Interviewer: Our target is bL21, a protein of the bacterial large ribosomal subunit.

Its sequence is: MYAVIRSGGKQYRVSEGDVLRVEKLPAEVGETVQFDDVLMVGSGSEVKIGTPHVEGGSVKAEVLEQDRHRKVEVTKFKRRQGYRRHHGHRQPYTQVKITGISAG

The starting binder is a nanobody: EVQLVESGGGLVQAGGSLRLFCAASGFIAGLIGEAWLRQAPGKRREWVALIFSDGETFYADSVKDRFTISRDNAKNTVSLQMNSLKPEDTAIYFCARISKTRGMLWGQGTQVTVSS

The predicted pose of the binder on its target:
């Protein structure tokens, strides 16, 4: 079973057991989250495509990792480690494992 | 803004063939997949065929072995070859594309009429 979900303004093709990074979610590591914004769900020759959403479609996932927030640190420590980290900007992410897909 | 435009629709006798085309007005980064759907008068829009960006294809049972979805990456088009057409295939056919950054995009549709 596979789906396309929308999360954080982006779309992802997922199957059960997939591990992927999505835009950061407000959840703790180990928490189960549910994606209700489902654009498509399919299993072989049976596919539901939303106009724009698949009614009752949902995807469950377990949070495996959160991108760490930069914390306030003592200046001496930060100065020794930080001057080489300003080579670009990063998008926050949450890593999840897909645990279930429901067509509704 | 990217728009999808369908073409190739028309009137055909039962048993005949048509090929529909769907072109995008611009590049769609992060393409996940493309689909054809159809809507007959008085009915809900139903899925017909799907092709993912990795080339994997899926078909509704009602069109399996008669219709073929394919993508031409050089022309940025997707097409639907429809063979052995039946009157029940009469509908407005819509193409759709799903991208990572733009979500689902729809065309305006093209009419296919199959006469008995």
């Amino acid at each position: 079973m596979y789906a396309v979900i929308r999360s954080g303004g982006k779309q992802y093709r997922v199957s059960e057991g997939d591990v992927l990074r999505v835009e950061k979610l407000p959840a703790e590591v180990g928490e189960t989250v549910q994606f209700d914004d489902v654009l498509m769900v399919g299993s072989g020759s049976e596919v539901k495509i939303g106009t724009p959403h698949v009614e009752g479609g949902s995807v469950k996932a377990e949070v495996l990792e959160q991108d760490r927030h930069r914390k306030v640190e003592v200046t001496k420590f930060k100065r020794r480690q930080g001057y080489r980290r300003h080579h670009g900007h990063r998008q926050p992410y949450t890593q999840v494992k897909i645990t279930g897909i429901s067509a509704g | 803004e990217v728009q999808l435009v369908e073409s190739g629709g028309g009137l055909v006798q039962a048993g005949g063939s048509l090929r529909l085309f769907c072109a995008a007005s611009g590049f769609i980064a992060g393409l996940i997949g493309e689909a054809w759907l159809r809507q007959a008068p008085g009915k809900r829009r139903e899925w017909v065929a799907l092709i993912f960006s990795d080339g994997e294809t899926f078909y509704a049972d009602s069109v399996k072995d008669r219709f073929t979805i394919s993508r031409d990456n050089a022309k940025n088009t997707v097409s639907l070859q429809m063979n052995s057409l039946k009157p029940e295939d009469t509908a407005i056919y819509f193409c759709a594309r799903i991208s990572k950054t733009r979500g689902m995009l729809w065309g305006q549709g093209t009419q296919v009429t199959v006469s008995s």

Where does it sit?

Designer: Across target strands and adjoining loops, covering hydrophobic V4, L39, M40, V47 and I49, along with Y2, Q11 and R13. Numbering is sequential along each chain. All structures and binding effects here are computed predictions, not measurements.

Interviewer: Binder F58 touches target Y2 and G44, while binder K100 touches target Y12 and pairs backbones with Q11. Is F58W+K100Y harmful or helpful?

Designer: Very harmful, the prediction suggests. No reliable pose emerges, so contacts cannot explain why.

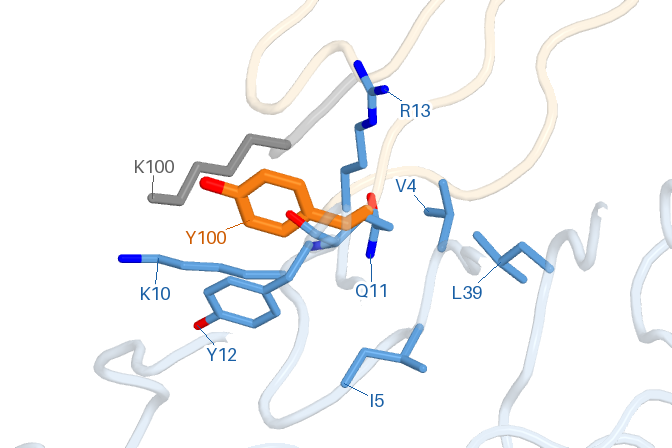
K100Y overlaid on the parent's pose, old side chain gray and new orange, with target residues including Q11 and Y12 in blue. Dashes in these pictures mark polar contacts in a single prediction; the discussion ignores those that don't recur across predictions.

Interviewer: G33L+F58W changes F58 again, plus G33 in CDR1, which has no steady contact. Which binds more strongly, variant or parent?

Designer: The variant is predicted stronger and becomes the parent sequence. Binder L33 meets target M40, which binder L50 releases, and W58 spreads over target Y2, M40, G42, S43, G44 and V47. Fuller hydrophobic burial probably helps, though neither mutation can take sole credit.

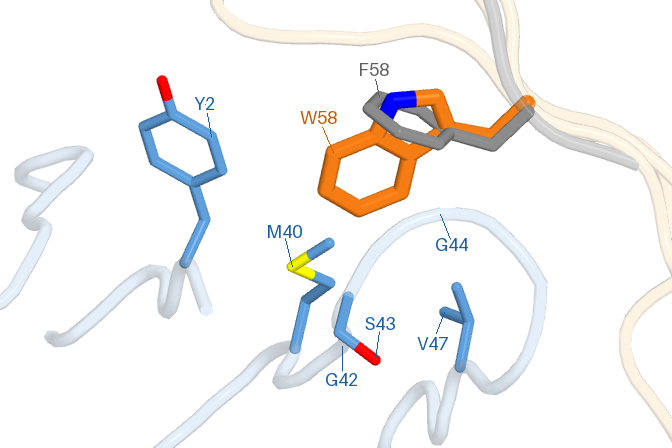
F58W with target Y2, M40, G42, S43, G44 and V47.

Interviewer: In CDR3, T101 grazes target G9 and Q11. Is T101I worse at binding than the parent sequence?

Designer: No, they're comparable in the prediction, so the parent stays. Isoleucine reaches target K10, apparently to little benefit.

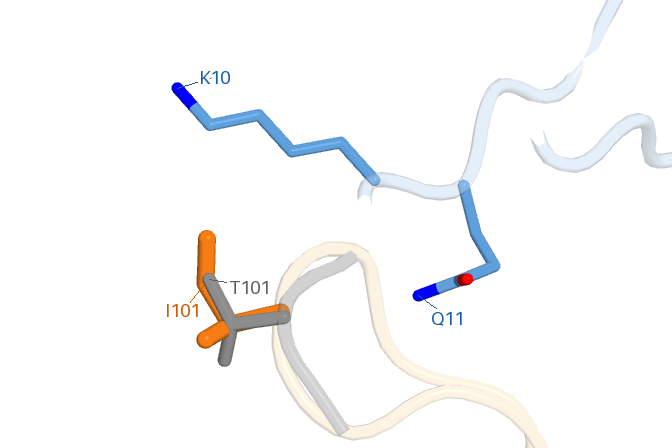
T101I with target K10 and Q11.

Interviewer: In CDR2, L50 now rests against target V47. Can L50F out-bind the parent sequence?

Designer: No, it is predicted to fall far short. The ring touches target Y2 and V47, but binder I32, L33 and W58 lose target V4, M40 and Y2, respectively. Its bulk probably displaces its neighbors.

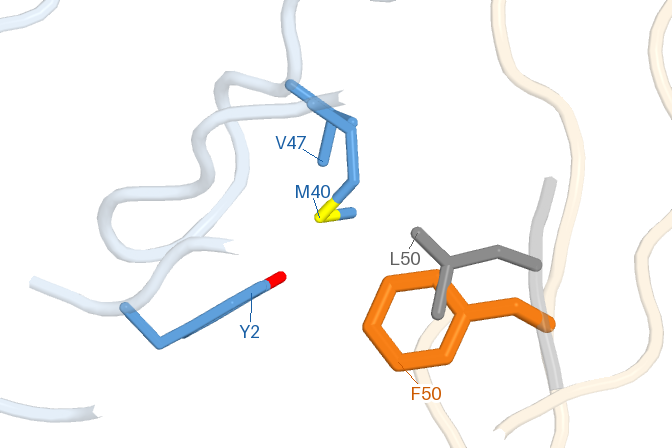
L50F with target Y2, M40 and V47.

Interviewer: In CDR3, R102 only brushes target Q11. Should R102L be considered a gain-of-binding variant?

Designer: Yes, it gains predicted binding and is carried forward. Leucine makes equally little contact with target Q11, so the contacts leave this gain unexplained.

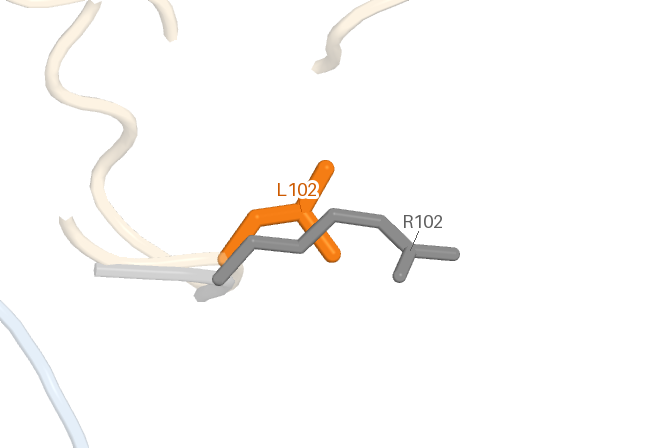
R102L, with no target residue near enough to draw.

Interviewer: Binder F52 lies against target R13 and M40, and binder S99 skims target Q11. Is F52L+S99T harmful or helpful?

Designer: Very harmful, as modelled. Binder L52 touches target Y2 instead, T99 adds nothing, and binder D54 and E56 lose their salt bridges to target R13. The ring may hold that arginine in place, though S99T could contribute to the loss.

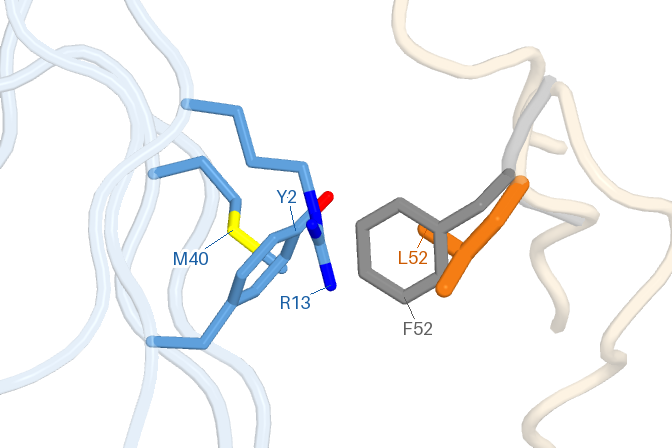
F52L with target Y2, R13 and M40.

Interviewer: F52I+Y59F replaces that ring and binder Y59, which grazes target G44 and S45. How does it rank against the parent sequence?

Designer: The parent is predicted to bind far more strongly. The variant has no dependable pose; losing the ring at 52 is a plausible but unisolated cause.

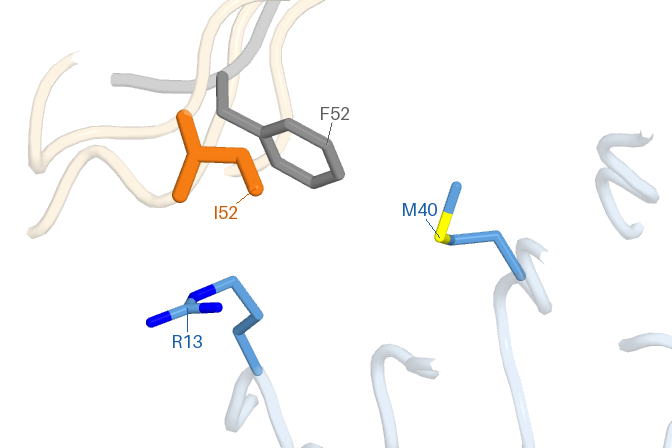
F52I with target R13 and M40.

Interviewer: Back to binder L50, beside target V47. Is L50Y worse at binding than the parent sequence?

Designer: Yes, far worse by prediction, with no trustworthy placement. Like phenylalanine, tyrosine seems too bulky here.

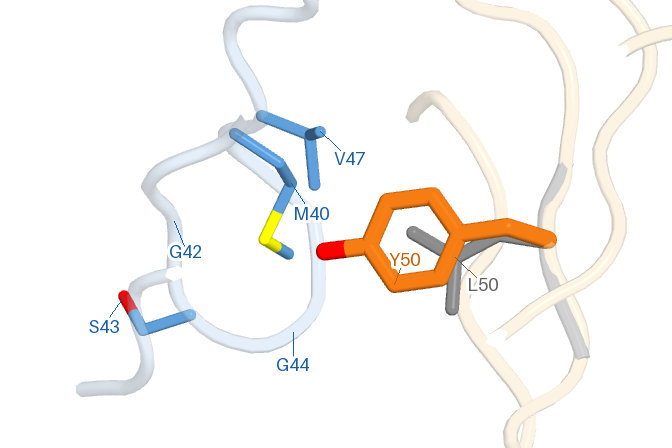
L50Y overlaid on the parent's pose, with target residues including M40 and V47.

Interviewer: Binder K100 hydrogen-bonds to target Q11, backbone to backbone. Can K100Y alone out-bind the parent sequence?

Designer: No, it ties in the prediction and is dropped. Tyrosine keeps the bond and adds packing against target K10 and Y12, so the backbone may matter most. Its tolerance here leaves the earlier F58W+K100Y loss unexplained.

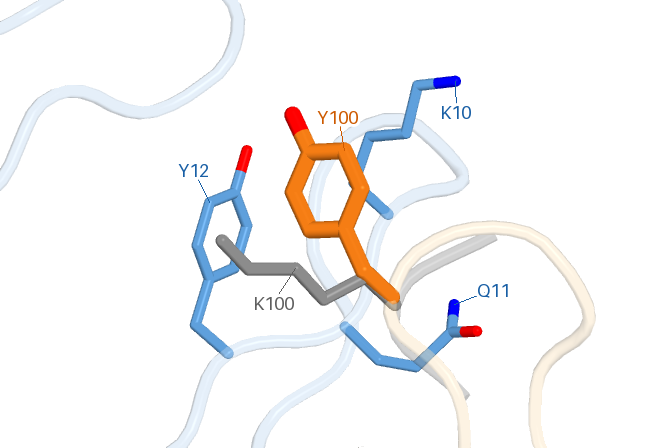
K100Y with target K10, Q11 and Y12.

Interviewer: D54N+K100L changes that lysine and binder D54, which forms a salt bridge with target R13. Does it count as a gain of binding?

Designer: No, predicted binding drops sharply, and the pose is uncertain. Neutral asparagine cannot form a salt bridge, a likely cost, but the leucine may also hurt.

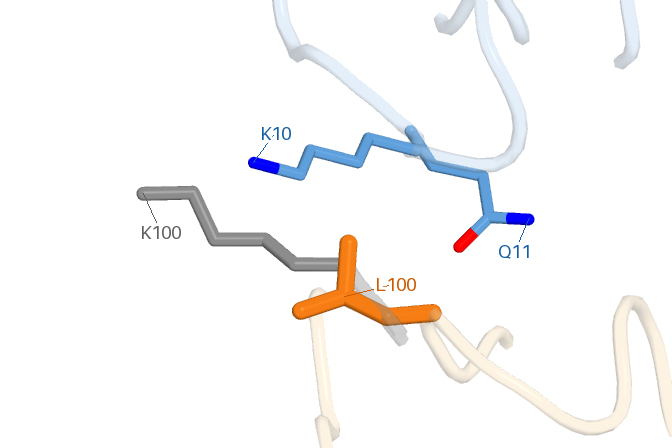
K100L with target K10 and Q11.

Interviewer: Binder I32 touches target V4, Q11 and R13, while binder M104 covers target L39, I49 and G50. Is I32L+M104H harmful or helpful?

Designer: Strongly harmful, by prediction. Binder L32 retains only target Q11. Histidine hydrogen-bonds to the backbones of target L39 and G50 and touches L39 and P52, but both it and binder W47 lose target I49. The polar bonds may not repay the lost hydrophobic packing.

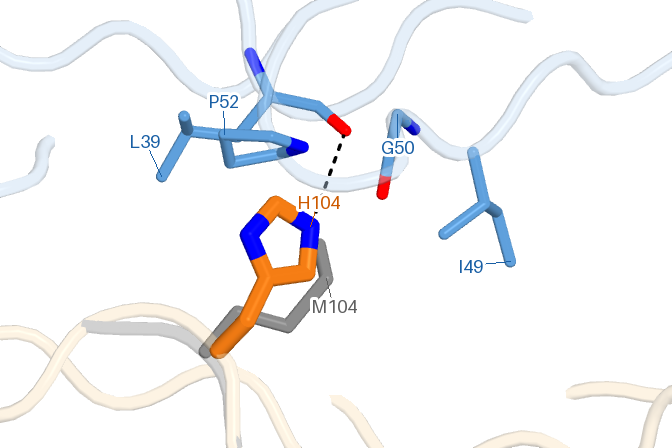
M104H with target L39, I49, G50 and P52.

Interviewer: Binder L33 meets target M40, and binder I98 meets target V4 and L39. Rank L33I+I98V against the parent sequence.

Designer: The parent is expected to bind much more strongly. Binder I33 adds target Y2, but the shorter V98 hardly reaches target V4, and binder D54 loses its salt bridge. Despite new contacts elsewhere, the central packing probably loosens; either mutation could be responsible.

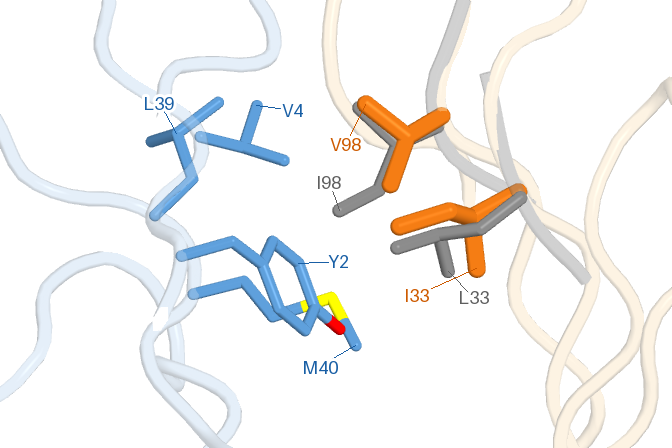
L33I+I98V with target Y2, V4, L39 and M40.

Interviewer: Take I32L alone, replacing the isoleucine against target V4, Q11 and R13. Is it worse than the parent sequence?

Designer: No, predicted binding is comparable, and the parent stays. Leucine settles against target Q11 and Y12, seemingly a fair exchange. That points to M104H, alone or in combination, as the earlier pair's problem.

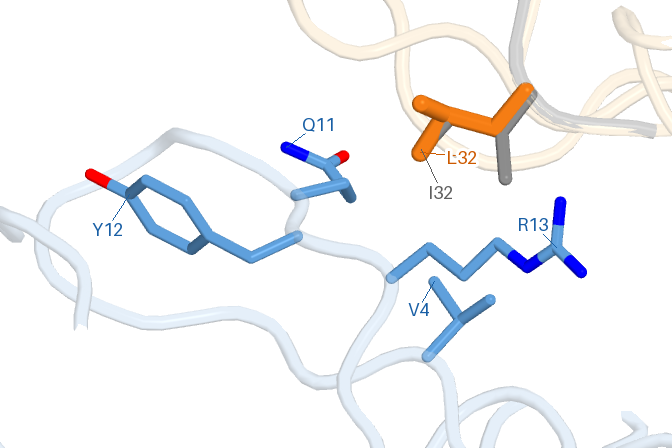
I32L with target V4, Q11, Y12 and R13.

Interviewer: F52M replaces only the ring touching target R13 and M40. Can it out-bind the parent sequence?

Designer: No, it falls far short in the prediction, without a reliable pose. A flexible hydrophobic chain apparently cannot substitute for a flat aromatic face.

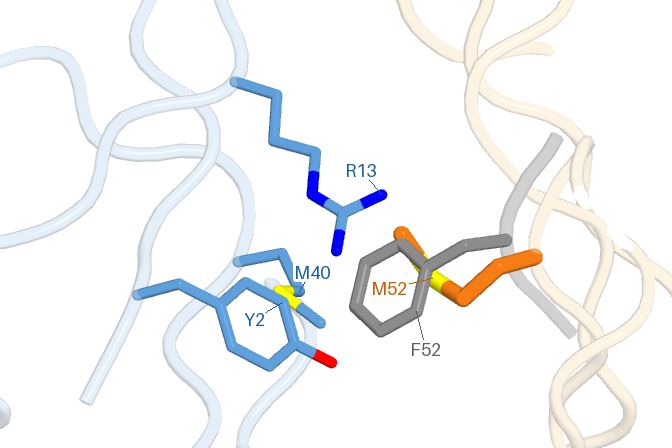
F52M with target Y2, R13 and M40.

Interviewer: And F52W, replacing that same ring against target R13 and M40: is it a gain-of-binding variant?

Designer: Yes, it gains computed binding and becomes the parent sequence. Tryptophan keeps both contacts and adds target Y2 and V4. Its broader ring likely supports the arginine while covering more hydrophobic surface.

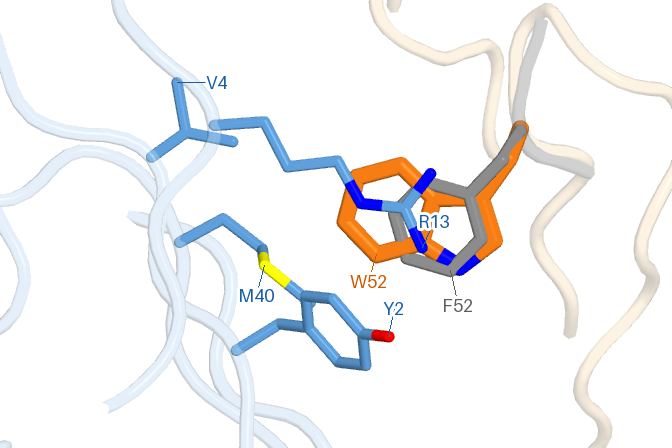
F52W with target Y2, V4, R13 and M40.

Interviewer: Binder T101 still skims target G9 and Q11. In this parent, is T101I harmful or helpful?

Designer: Neither, the prediction suggests, so threonine stays. Isoleucine only brushes the same residues, probably too peripheral to matter.

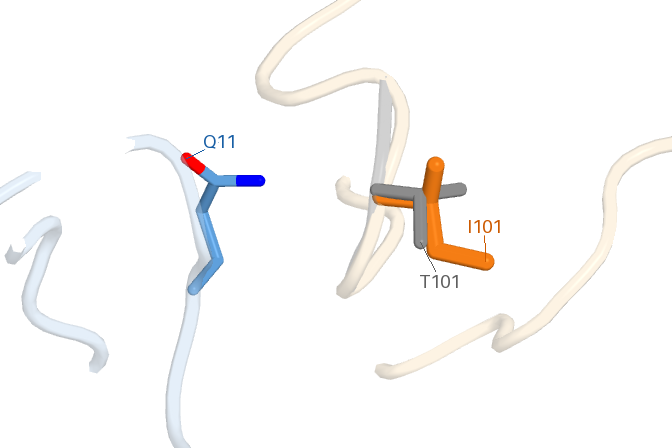
T101I with target Q11.

Interviewer: Binder W52 covers target Y2, V4, R13 and M40, while binder Y59 grazes target G44 and S45. Which binds more strongly, W52T+Y59F or the parent sequence?

Designer: The parent, by a wide predicted margin. Threonine scarcely reaches target Y2, and binder E56 loses its salt bridge. Binder F59 sits much as tyrosine does, so the missing tryptophan is the likelier cause.

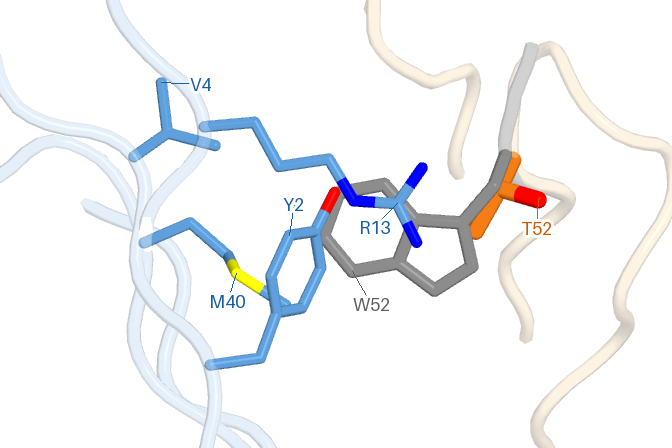
W52T with target Y2, V4, R13 and M40.

Interviewer: Which design comes out best?

Designer: The one carrying G33L+F52W+F58W+R102L, predicted to bind far better than the start, with a confidently modelled interface.

Its sequence is: EVQLVESGGGLVQAGGSLRLFCAASGFIAGLILEAWLRQAPGKRREWVALIWSDGETWYADSVKDRFTISRDNAKNTVSLQMNSLKPEDTAIYFCARISKTLGMLWGQGTQVTVSS

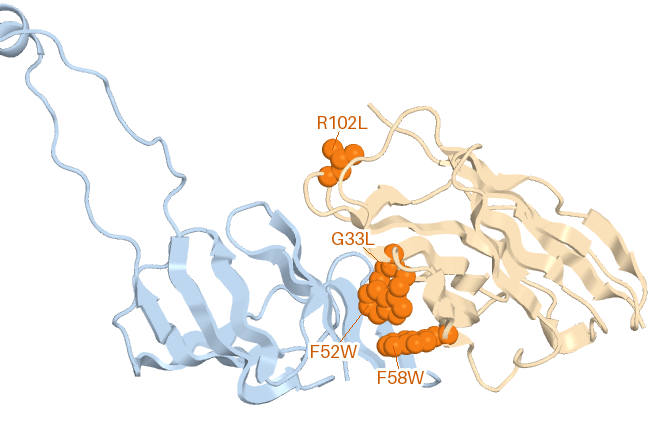
The final complex, target pale blue and binder pale orange, with side chains that differ from the start as orange spheres.

Interviewer: What does this target want from a binder?

Designer: The predictions favor broad hydrophobic coverage around target Y2, V4 and M40: a large aromatic at binder position 52, with L33 and W58 as a pair. Alongside, acidic binder D54 and E56 engage target R13, and the binder backbone at 99 and 100 bonds to target Q11. Binder I98 and M104 cover target L39, while M104 and framework L37, W47 and W106 surround target I49. Leucine is also favored at binder 102, for unclear reasons.

They disfavor aromatics at binder 50 and losing the ring at 52. Paired mutations also caution against neutralizing 54, shortening 98 or making 104 polar. Extra side-chain contacts at 100 or 101 bring no predicted gain.